The minibinder covered a two-part surface on its target, a zinc finger protein: a patch of strands and loops bearing aromatic and aliphatic side chains, and an arginine-rich stretch toward the C terminus.

Target sequence: MIEAVMAKYFPGWDPPEDDGRTWIPAECPVHGDENPSAGVSYELNSFVCHACGYSGDVYKIIQQEEGVDFAEATQVAETIAGDSGVEIPRSLRRKRRRRISRPARFSPA

Starting binder: SRVYRIFKKYFKDKEVFQQFYFFFMYIINNEEDNEDIDEVFNKALERLRRKYPKPFELFKKIYYLLVQ

This is the structural model for those sequences.
């Protein structure tokens, strides 16, 4: 899903091959450097750039690029998925606007 | 940034640095949770723990100090 979203908003961006790593080095299409300053996660459906700070999962990227709220971003994501012939993963479909604050994820779980 | 320099200082291997730095940035930028996202997140984190156990312990210390 992240690849389809990035291709929509950054059509010149060359997605790196998914080699199974959680984070795969990538060039940032936002500030346009030739050295990889970003990472893409196909597993987490997210993009992060350490040089310019542009980051987000699929829904946050849609919100940033379209100027829409989360509810509308879920509808845009359905359109992008349909146009690209991909499915939205269940983990993304279950995201909600309400949040449980869980910054420490290293407890014995 | 300061976070970038801290991670670069303590994680010497380029691959290790990239995995834990981007994971940290993901965590602080994405505080939305649900059961399925927690499961995917936890599986990814557990994979890193198994692959890089000593760097993972260091990452936990850095995370705790920075996010508290």
């Amino acid at each position: 899903m992240i690849e389809a979203v990035m291709a929509k908003y950054f059509p010149g961006w060359d997605p790196p091959e998914d080699d199974g790593r959680t984070w795969i080095p990538a060039e940032c299409p936002v500030h346009g450097d030739e050295n990889p300053s970003a990472g893409v996660s196909y597993e987490l459906n997210s993009f992060v750039c350490h040089a310019c700070g542009y980051s987000g999962d699929v829904y946050k990227i849609i919100q940033q690029e379209e100027g829409v709220d989360f509810a509308e971003a879920t509808q845009v994501a359905e359109t992008i998925a349909g146009d690209s012939g991909v499915e939205i993963p269940r983990s993304l479909r279950r995201k909600r606007r309400r949040r449980i604050s869980r910054p420490a994820r290293f407890s014995p779980a | 940034s300061r976070v970038y320099r801290i991670f670069k200082k303590y994680f010497k291997d380029k691959e290790v640095f990239q995995q834990f730095y981007f994971f940290f940035m993901y965590i602080i930028n994405n505080e939305e949770d649900n059961e399925d996202i927690d499961e995917v997140f936890n599986k990814a984190l557990e994979r890193l723990r198994r692959k890089y156990p000593k760097p993972f312990e260091l990452f936990k210390k850095i995370y705790y100090l920075l996010v508290q």

All structures here were computed, and every verdict on binding is a prediction drawn from the modeled interface, not a measurement.

At the start, binder helix 2 lay across target W23, V48 and H50. The acidic loop after it met target R90 and R94, while helices 3 and 4 gathered around target F106. Each round mutated the running best, and mutations were carried forward only where stated.

## Round 1: E35Q and A44R

E35Q in the loop and A44R in helix 3 came out far behind in the prediction. Binder E35 had formed a salt bridge with target R94, and A44 had grazed target T22, E43 and L44. The variant could not be placed reliably, so lost charge pairing and crowding remained only possible causes.

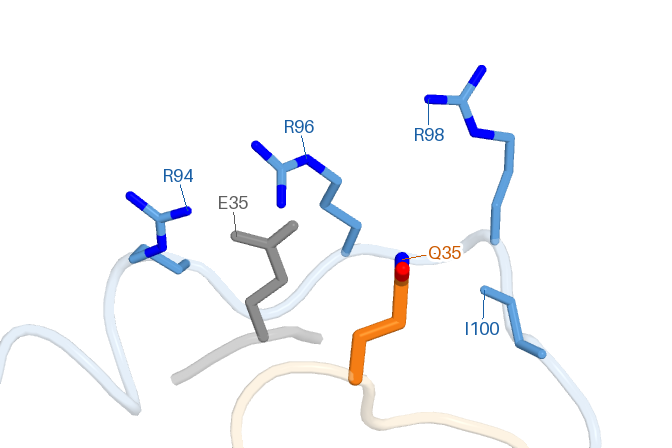
E35Q overlaid on the earlier pose near target R94, R96 and R98, with the old side chain gray, the new one orange and target residues blue. These views use one predicted model apiece and draw its polar contacts as dashes; the discussion ignores those that don't recur across predictions.

## Round 2: N34D and D36E

The loop mutations N34D and D36E left predicted affinity about level. Position 34 lost its hydrogen bond to the target R94 backbone, and position 36 its salt bridges to target R90 and R94. Those links seemed dispensable, or were offset as binder V40 reached target S91.

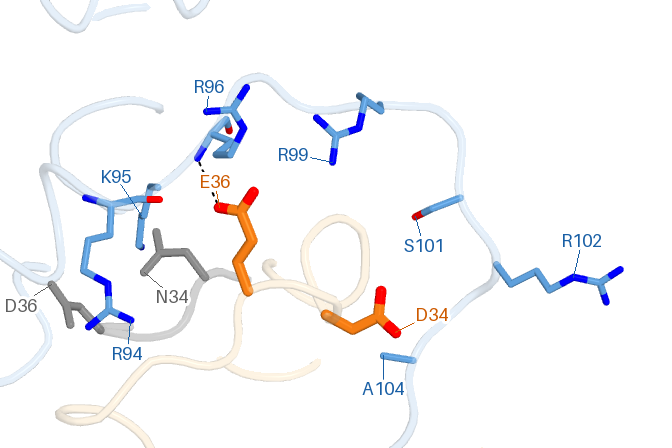
N34D and D36E near target R94, R96 and R102, with the old binder overlaid on the new pose.

## Round 3: D33Y and V40P

Predicted affinity rose with D33Y in the loop and V40P in helix 3, and both were kept. Where aspartate had made little contact, tyrosine rested against target F70 and K95, and its neighbors formed backbone hydrogen bonds with target R96 and R98. Position 40 moved from target E43 to S91. An aromatic ring suits phenylalanine and the hydrocarbon stem of lysine, and proline often fits a helix's first turn, so either could have helped.

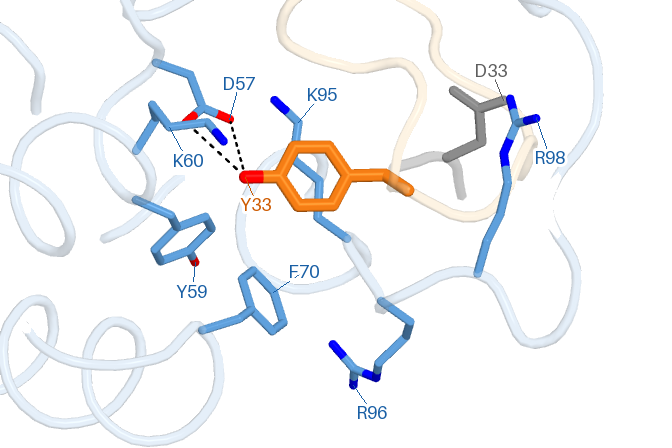
D33Y near target F70, K95 and R98, with the old binder overlaid on the new pose.

## Round 4: M25V and L45E

M25V in helix 2 and L45E in helix 3 were predicted to boost binding and joined the running best. The two positions retained their respective partners, target V48 and F106. The benefit may have been indirect: binder Y33 gained packing against target R96 and R97, although binder E32 lost a salt bridge to target K60.

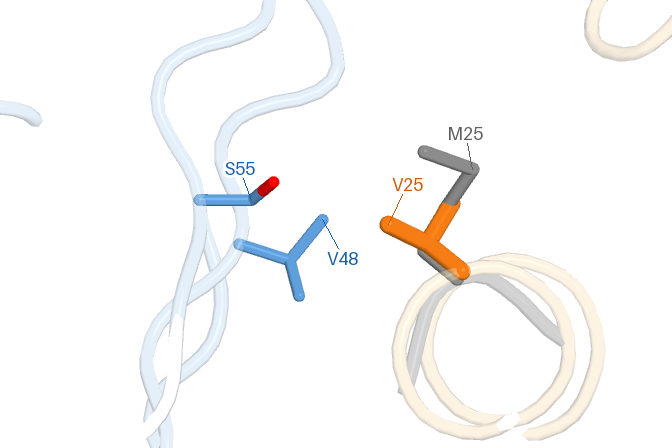
M25V beside target V48 and S55.

## Round 5: E32A and A44K

With E32A in the loop and A44K in helix 3, predicted affinity fell steeply. Position 32 gave up a salt bridge to target R97 and a backbone hydrogen bond to target R98. Lysine failed to reproduce alanine's packing against target L44, suggesting, with round 1, that long basic side chains fitted poorly there.

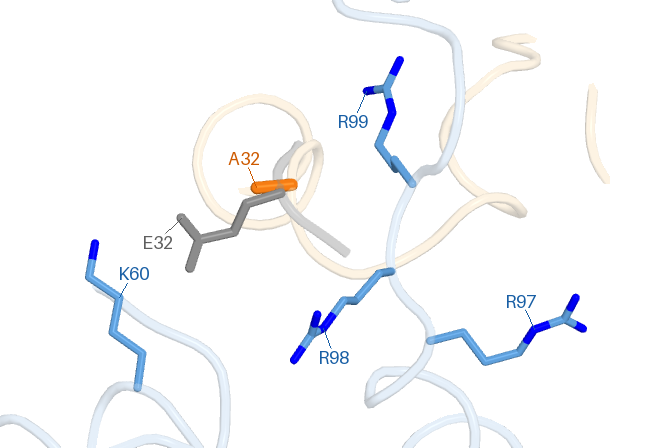
E32A near target K60, R97 and R98.

## Round 6: N29D and K60L

N29D in helix 2 and K60L in helix 4 came out ahead in the prediction and were carried forward. Aspartate preserved the hydrogen bond to target S55 and added a salt bridge to the target's own K60. Binder L60 lay against target F106, as the lysine had. Charge pairing and a more nonpolar neighbor for that ring were both plausible contributors.

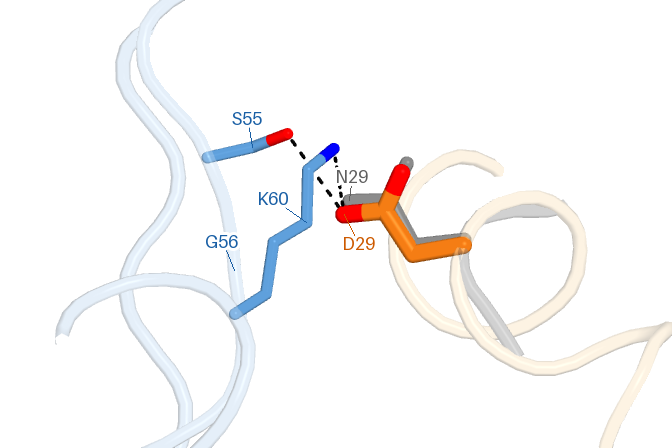
N29D beside target S55, G56 and K60.

## Round 7: I27L and F41R

I27L in helix 2 and F41R in helix 3 roughly tied with the running best in the prediction. Leucine stayed on target F106, but arginine let go of it, as did binder F23 and F56. A new contact between binder E31 and target P103 may have compensated.

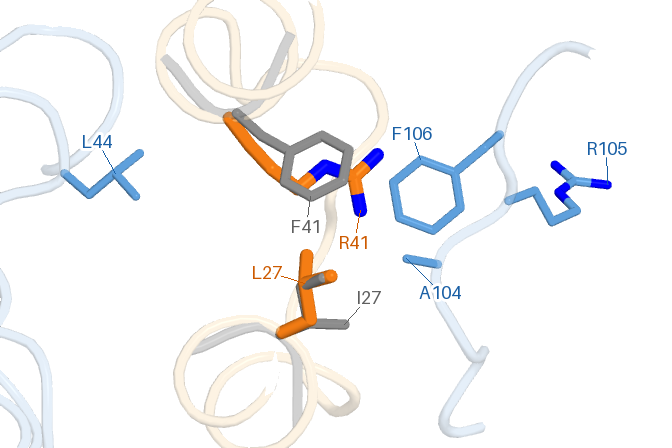
F41R and I27L near target L44, A104 and F106.

## Round 8: P40I and R49Y

Two helix 3 mutations, P40I and R49Y, were predicted to diminish binding greatly. Proline's contact with target S91 and arginine's hydrogen bond to the target S107 backbone both vanished. The binder shifted, drawing its F23 and I27 off target F106, so one or both original residues probably helped set its position.

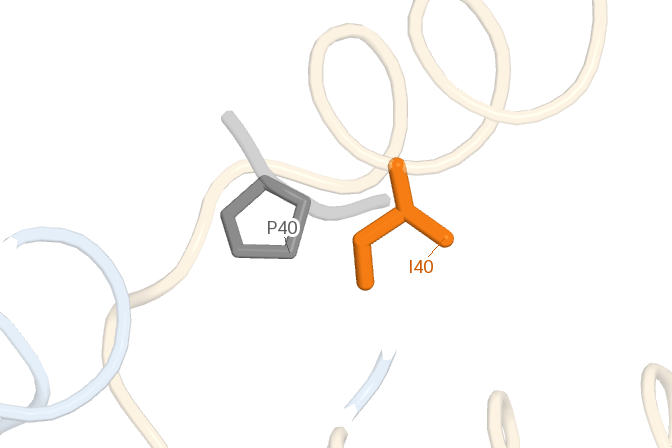
P40I with the old binder overlaid on the new pose and no target residue close enough to draw.

## Round 9: Y4F and R47K

Predicted affinity held about steady after Y4F in helix 1 and R47K in helix 3. Phenylalanine still met target H50, and lysine maintained the salt bridge to target E43 and the hydrogen bond to the target G20 backbone. A ring and a positive charge apparently sufficed.

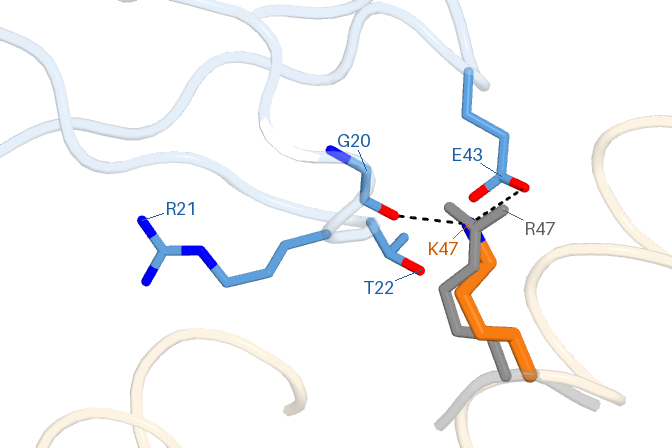
R47K beside target G20 and E43.

## Round 10: D29N and Y33D

D29N in helix 2 and Y33D in the loop put the design far behind in the prediction. Asparagine lost the salt bridge to target K60. Binder D33 paired with target R98 and R102 but abandoned tyrosine's packing on target F70 and K95 through R97. The new charge pairs evidently could not cover the combined losses.

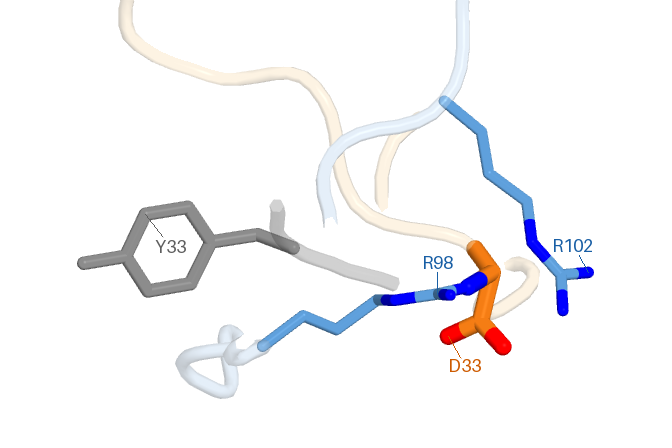
Y33D near target R98 and R102, with the old binder overlaid on the new pose.

## Round 11: E32G and Y33K

Predicted affinity fell when the loop took E32G and Y33K. Both new residues merely brushed the target, and binder N34 lost its hydrogen bonds to the backbone of target R94 and R96. Glycine's flexibility, or lysine's charge among so many arginines, may have loosened the loop.

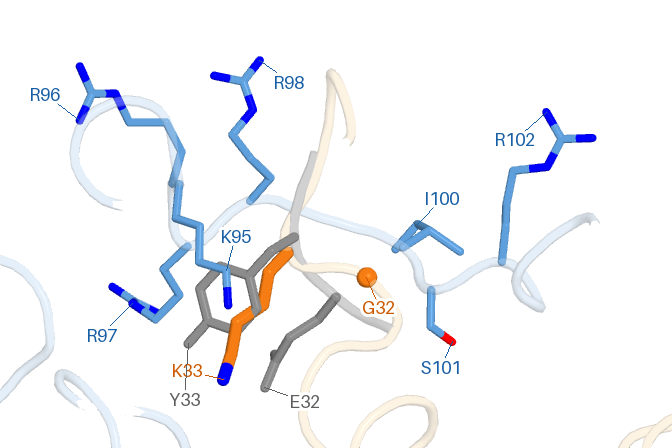
Y33K and E32G near target K95, R96, R97 and R98.

## Round 12: F17Y and F59Y

F17Y in helix 2 and F59Y in helix 4 were predicted to diminish binding. The two positions parted from target H50 and F106, respectively, and binder F23, I27 and F41 also left F106. Added hydroxyls may have been hard to accommodate in close nonpolar packing.

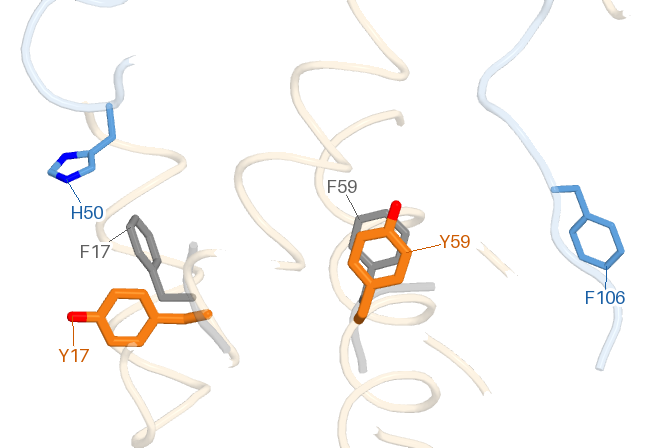
F59Y and F17Y with target H50 and F106.

## Round 13: Y33T and R47S

The variant with Y33T in the loop and R47S in helix 3 came out behind in the prediction. Threonine only skimmed the site the ring had filled, while serine lost the links to target G20 and E43. Both side chains were probably too short, and serine also lacked the charge.

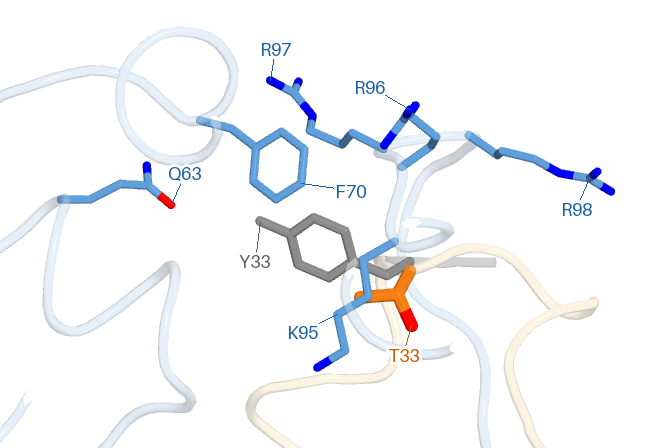
Y33T near target F70, K95 and R96.

## Round 14: Q19E and E32F

Q19E in helix 2 and E32F in the loop brought a large fall in predicted affinity. Glutamine had packed against target W23 and hydrogen-bonded to its backbone; glutamate, which lacks the amide donor, lost both interactions. Binder F32 kept the backbone bond to target R98 but traded the R97 salt bridge for contact with target I100 and S101.

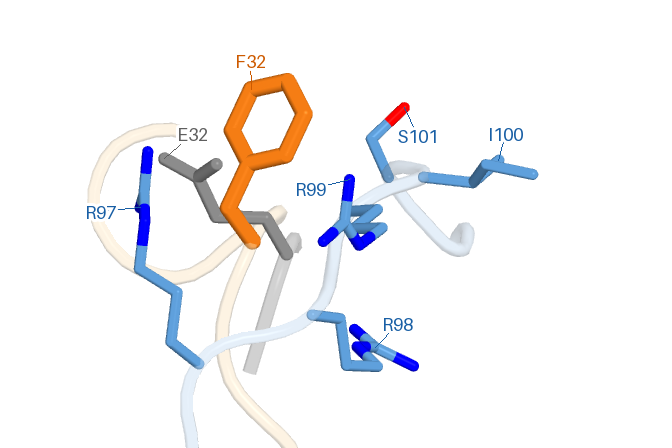
E32F near target R97, R98, I100 and S101.

## Round 15: D29A and Y33W

D29A in helix 2 and Y33W in the loop were predicted to diminish binding sharply. Tryptophan kept all of tyrosine's partners, whereas alanine lost target S55 and K60. That pointed toward position 29, though a cost from the bulkier ring could not be excluded.

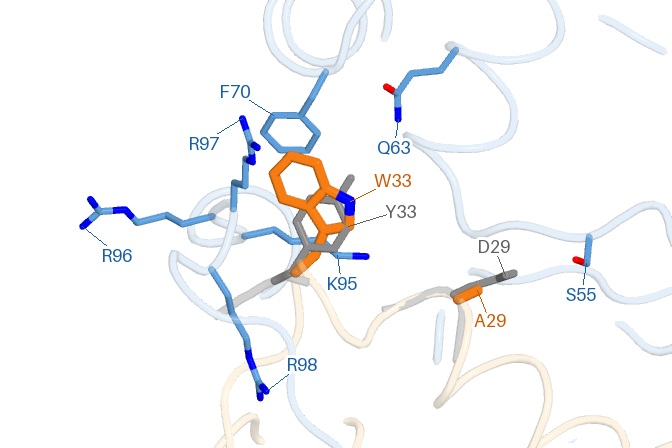
Y33W and D29A with target S55, F70 and K95.

## Round 16: F17L and N30L

With F17L and N30L, both in helix 2, predicted affinity fell. Position 17 lost target H50, and leucine at 30 could not supply asparagine's hydrogen bond to target K95. Binder E32 and Y33 also slipped from target R97, suggesting that the disturbance spread into the loop.

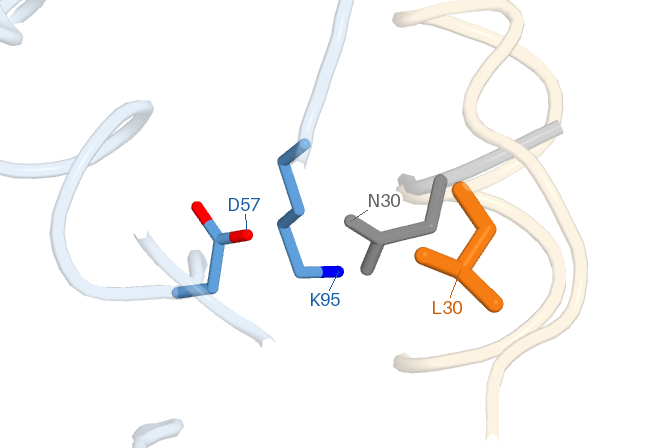
N30L near target D57 and K95.

## Round 17: E32W and P40A

E32W in the loop and P40A in helix 3 came out behind in the prediction. Tryptophan retained the backbone bond to target R98 without the salt bridge to R97, and alanine scarcely reached target S91. Losing either the charge or proline's rigidity could explain why binder Y33 and N34 also shed contacts.

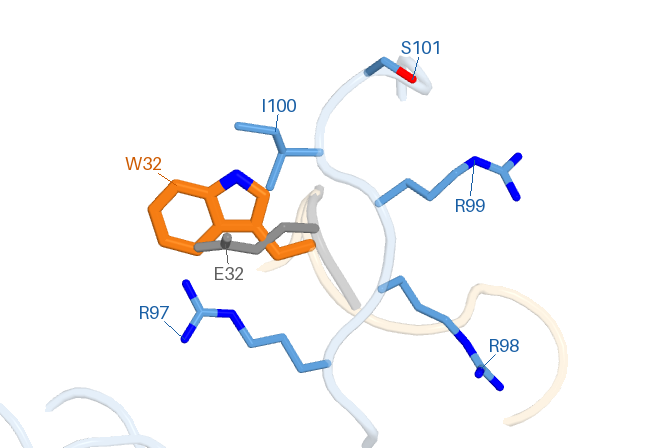
E32W near target R97 and R98.

## Round 18: K14V and Q19D

Predicted affinity fell heavily with K14V and Q19D in helix 2. Position 14 had no lasting target contact before or after, while aspartate lost glutamine's hydrogen bond to the target W23 backbone. As in round 14, the missing amide was a likely cause, although valine might also have destabilized the helix.

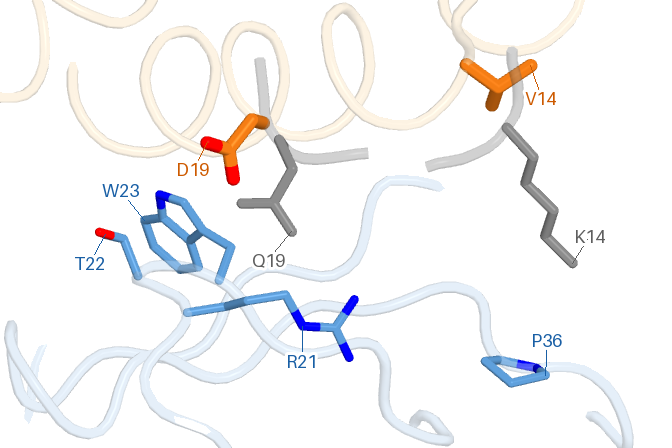
Q19D and K14V with target R21, T22 and W23.

## The resulting design

The overall best emerged in round 6, carrying M25V, N29D, D33Y, V40P, L45E and K60L. It came out far ahead of the start in the prediction, with a confidently modeled interface.

Final binder: SRVYRIFKKYFKDKEVFQQFYFFFVYIIDNEEYNEDIDEPFNKAEERLRRKYPKPFELFLKIYYLLVQ

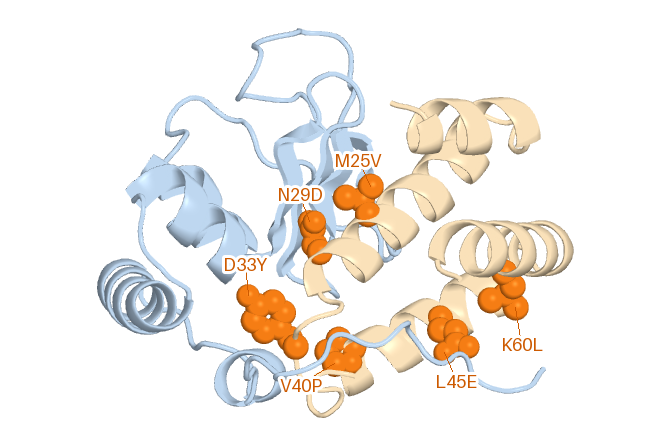
The whole final complex, with the target pale blue, the binder pale orange and side chains that differ from the start as orange spheres.

The predictions favored nonpolar packing bordered by well-placed polar groups. Binder F22 and Y26, never mutated, covered the patch around target W23, while rings at binder positions 4, 17 and 21 met target H50. Target F106 sat among mostly hydrophobic binder residues, including I27, F59, L60 and Y63.

Around that packing, the favored binder had an amide at 19 for the target W23 backbone, acids at 29 and 32 for target K60 and R97, and an aromatic ring at 33 for target F70 and K95. In helix 3 it had proline at 40, a small residue at 44 and a positive charge at 47 for target E43.

The predictions argued against acids at binder position 19, uncharged residues at 29 or 32, small or charged ones at 33, long basic ones at 44, and tyrosines at 17 and 59. Because the mutations came in pairs, each single-position preference remained an inference.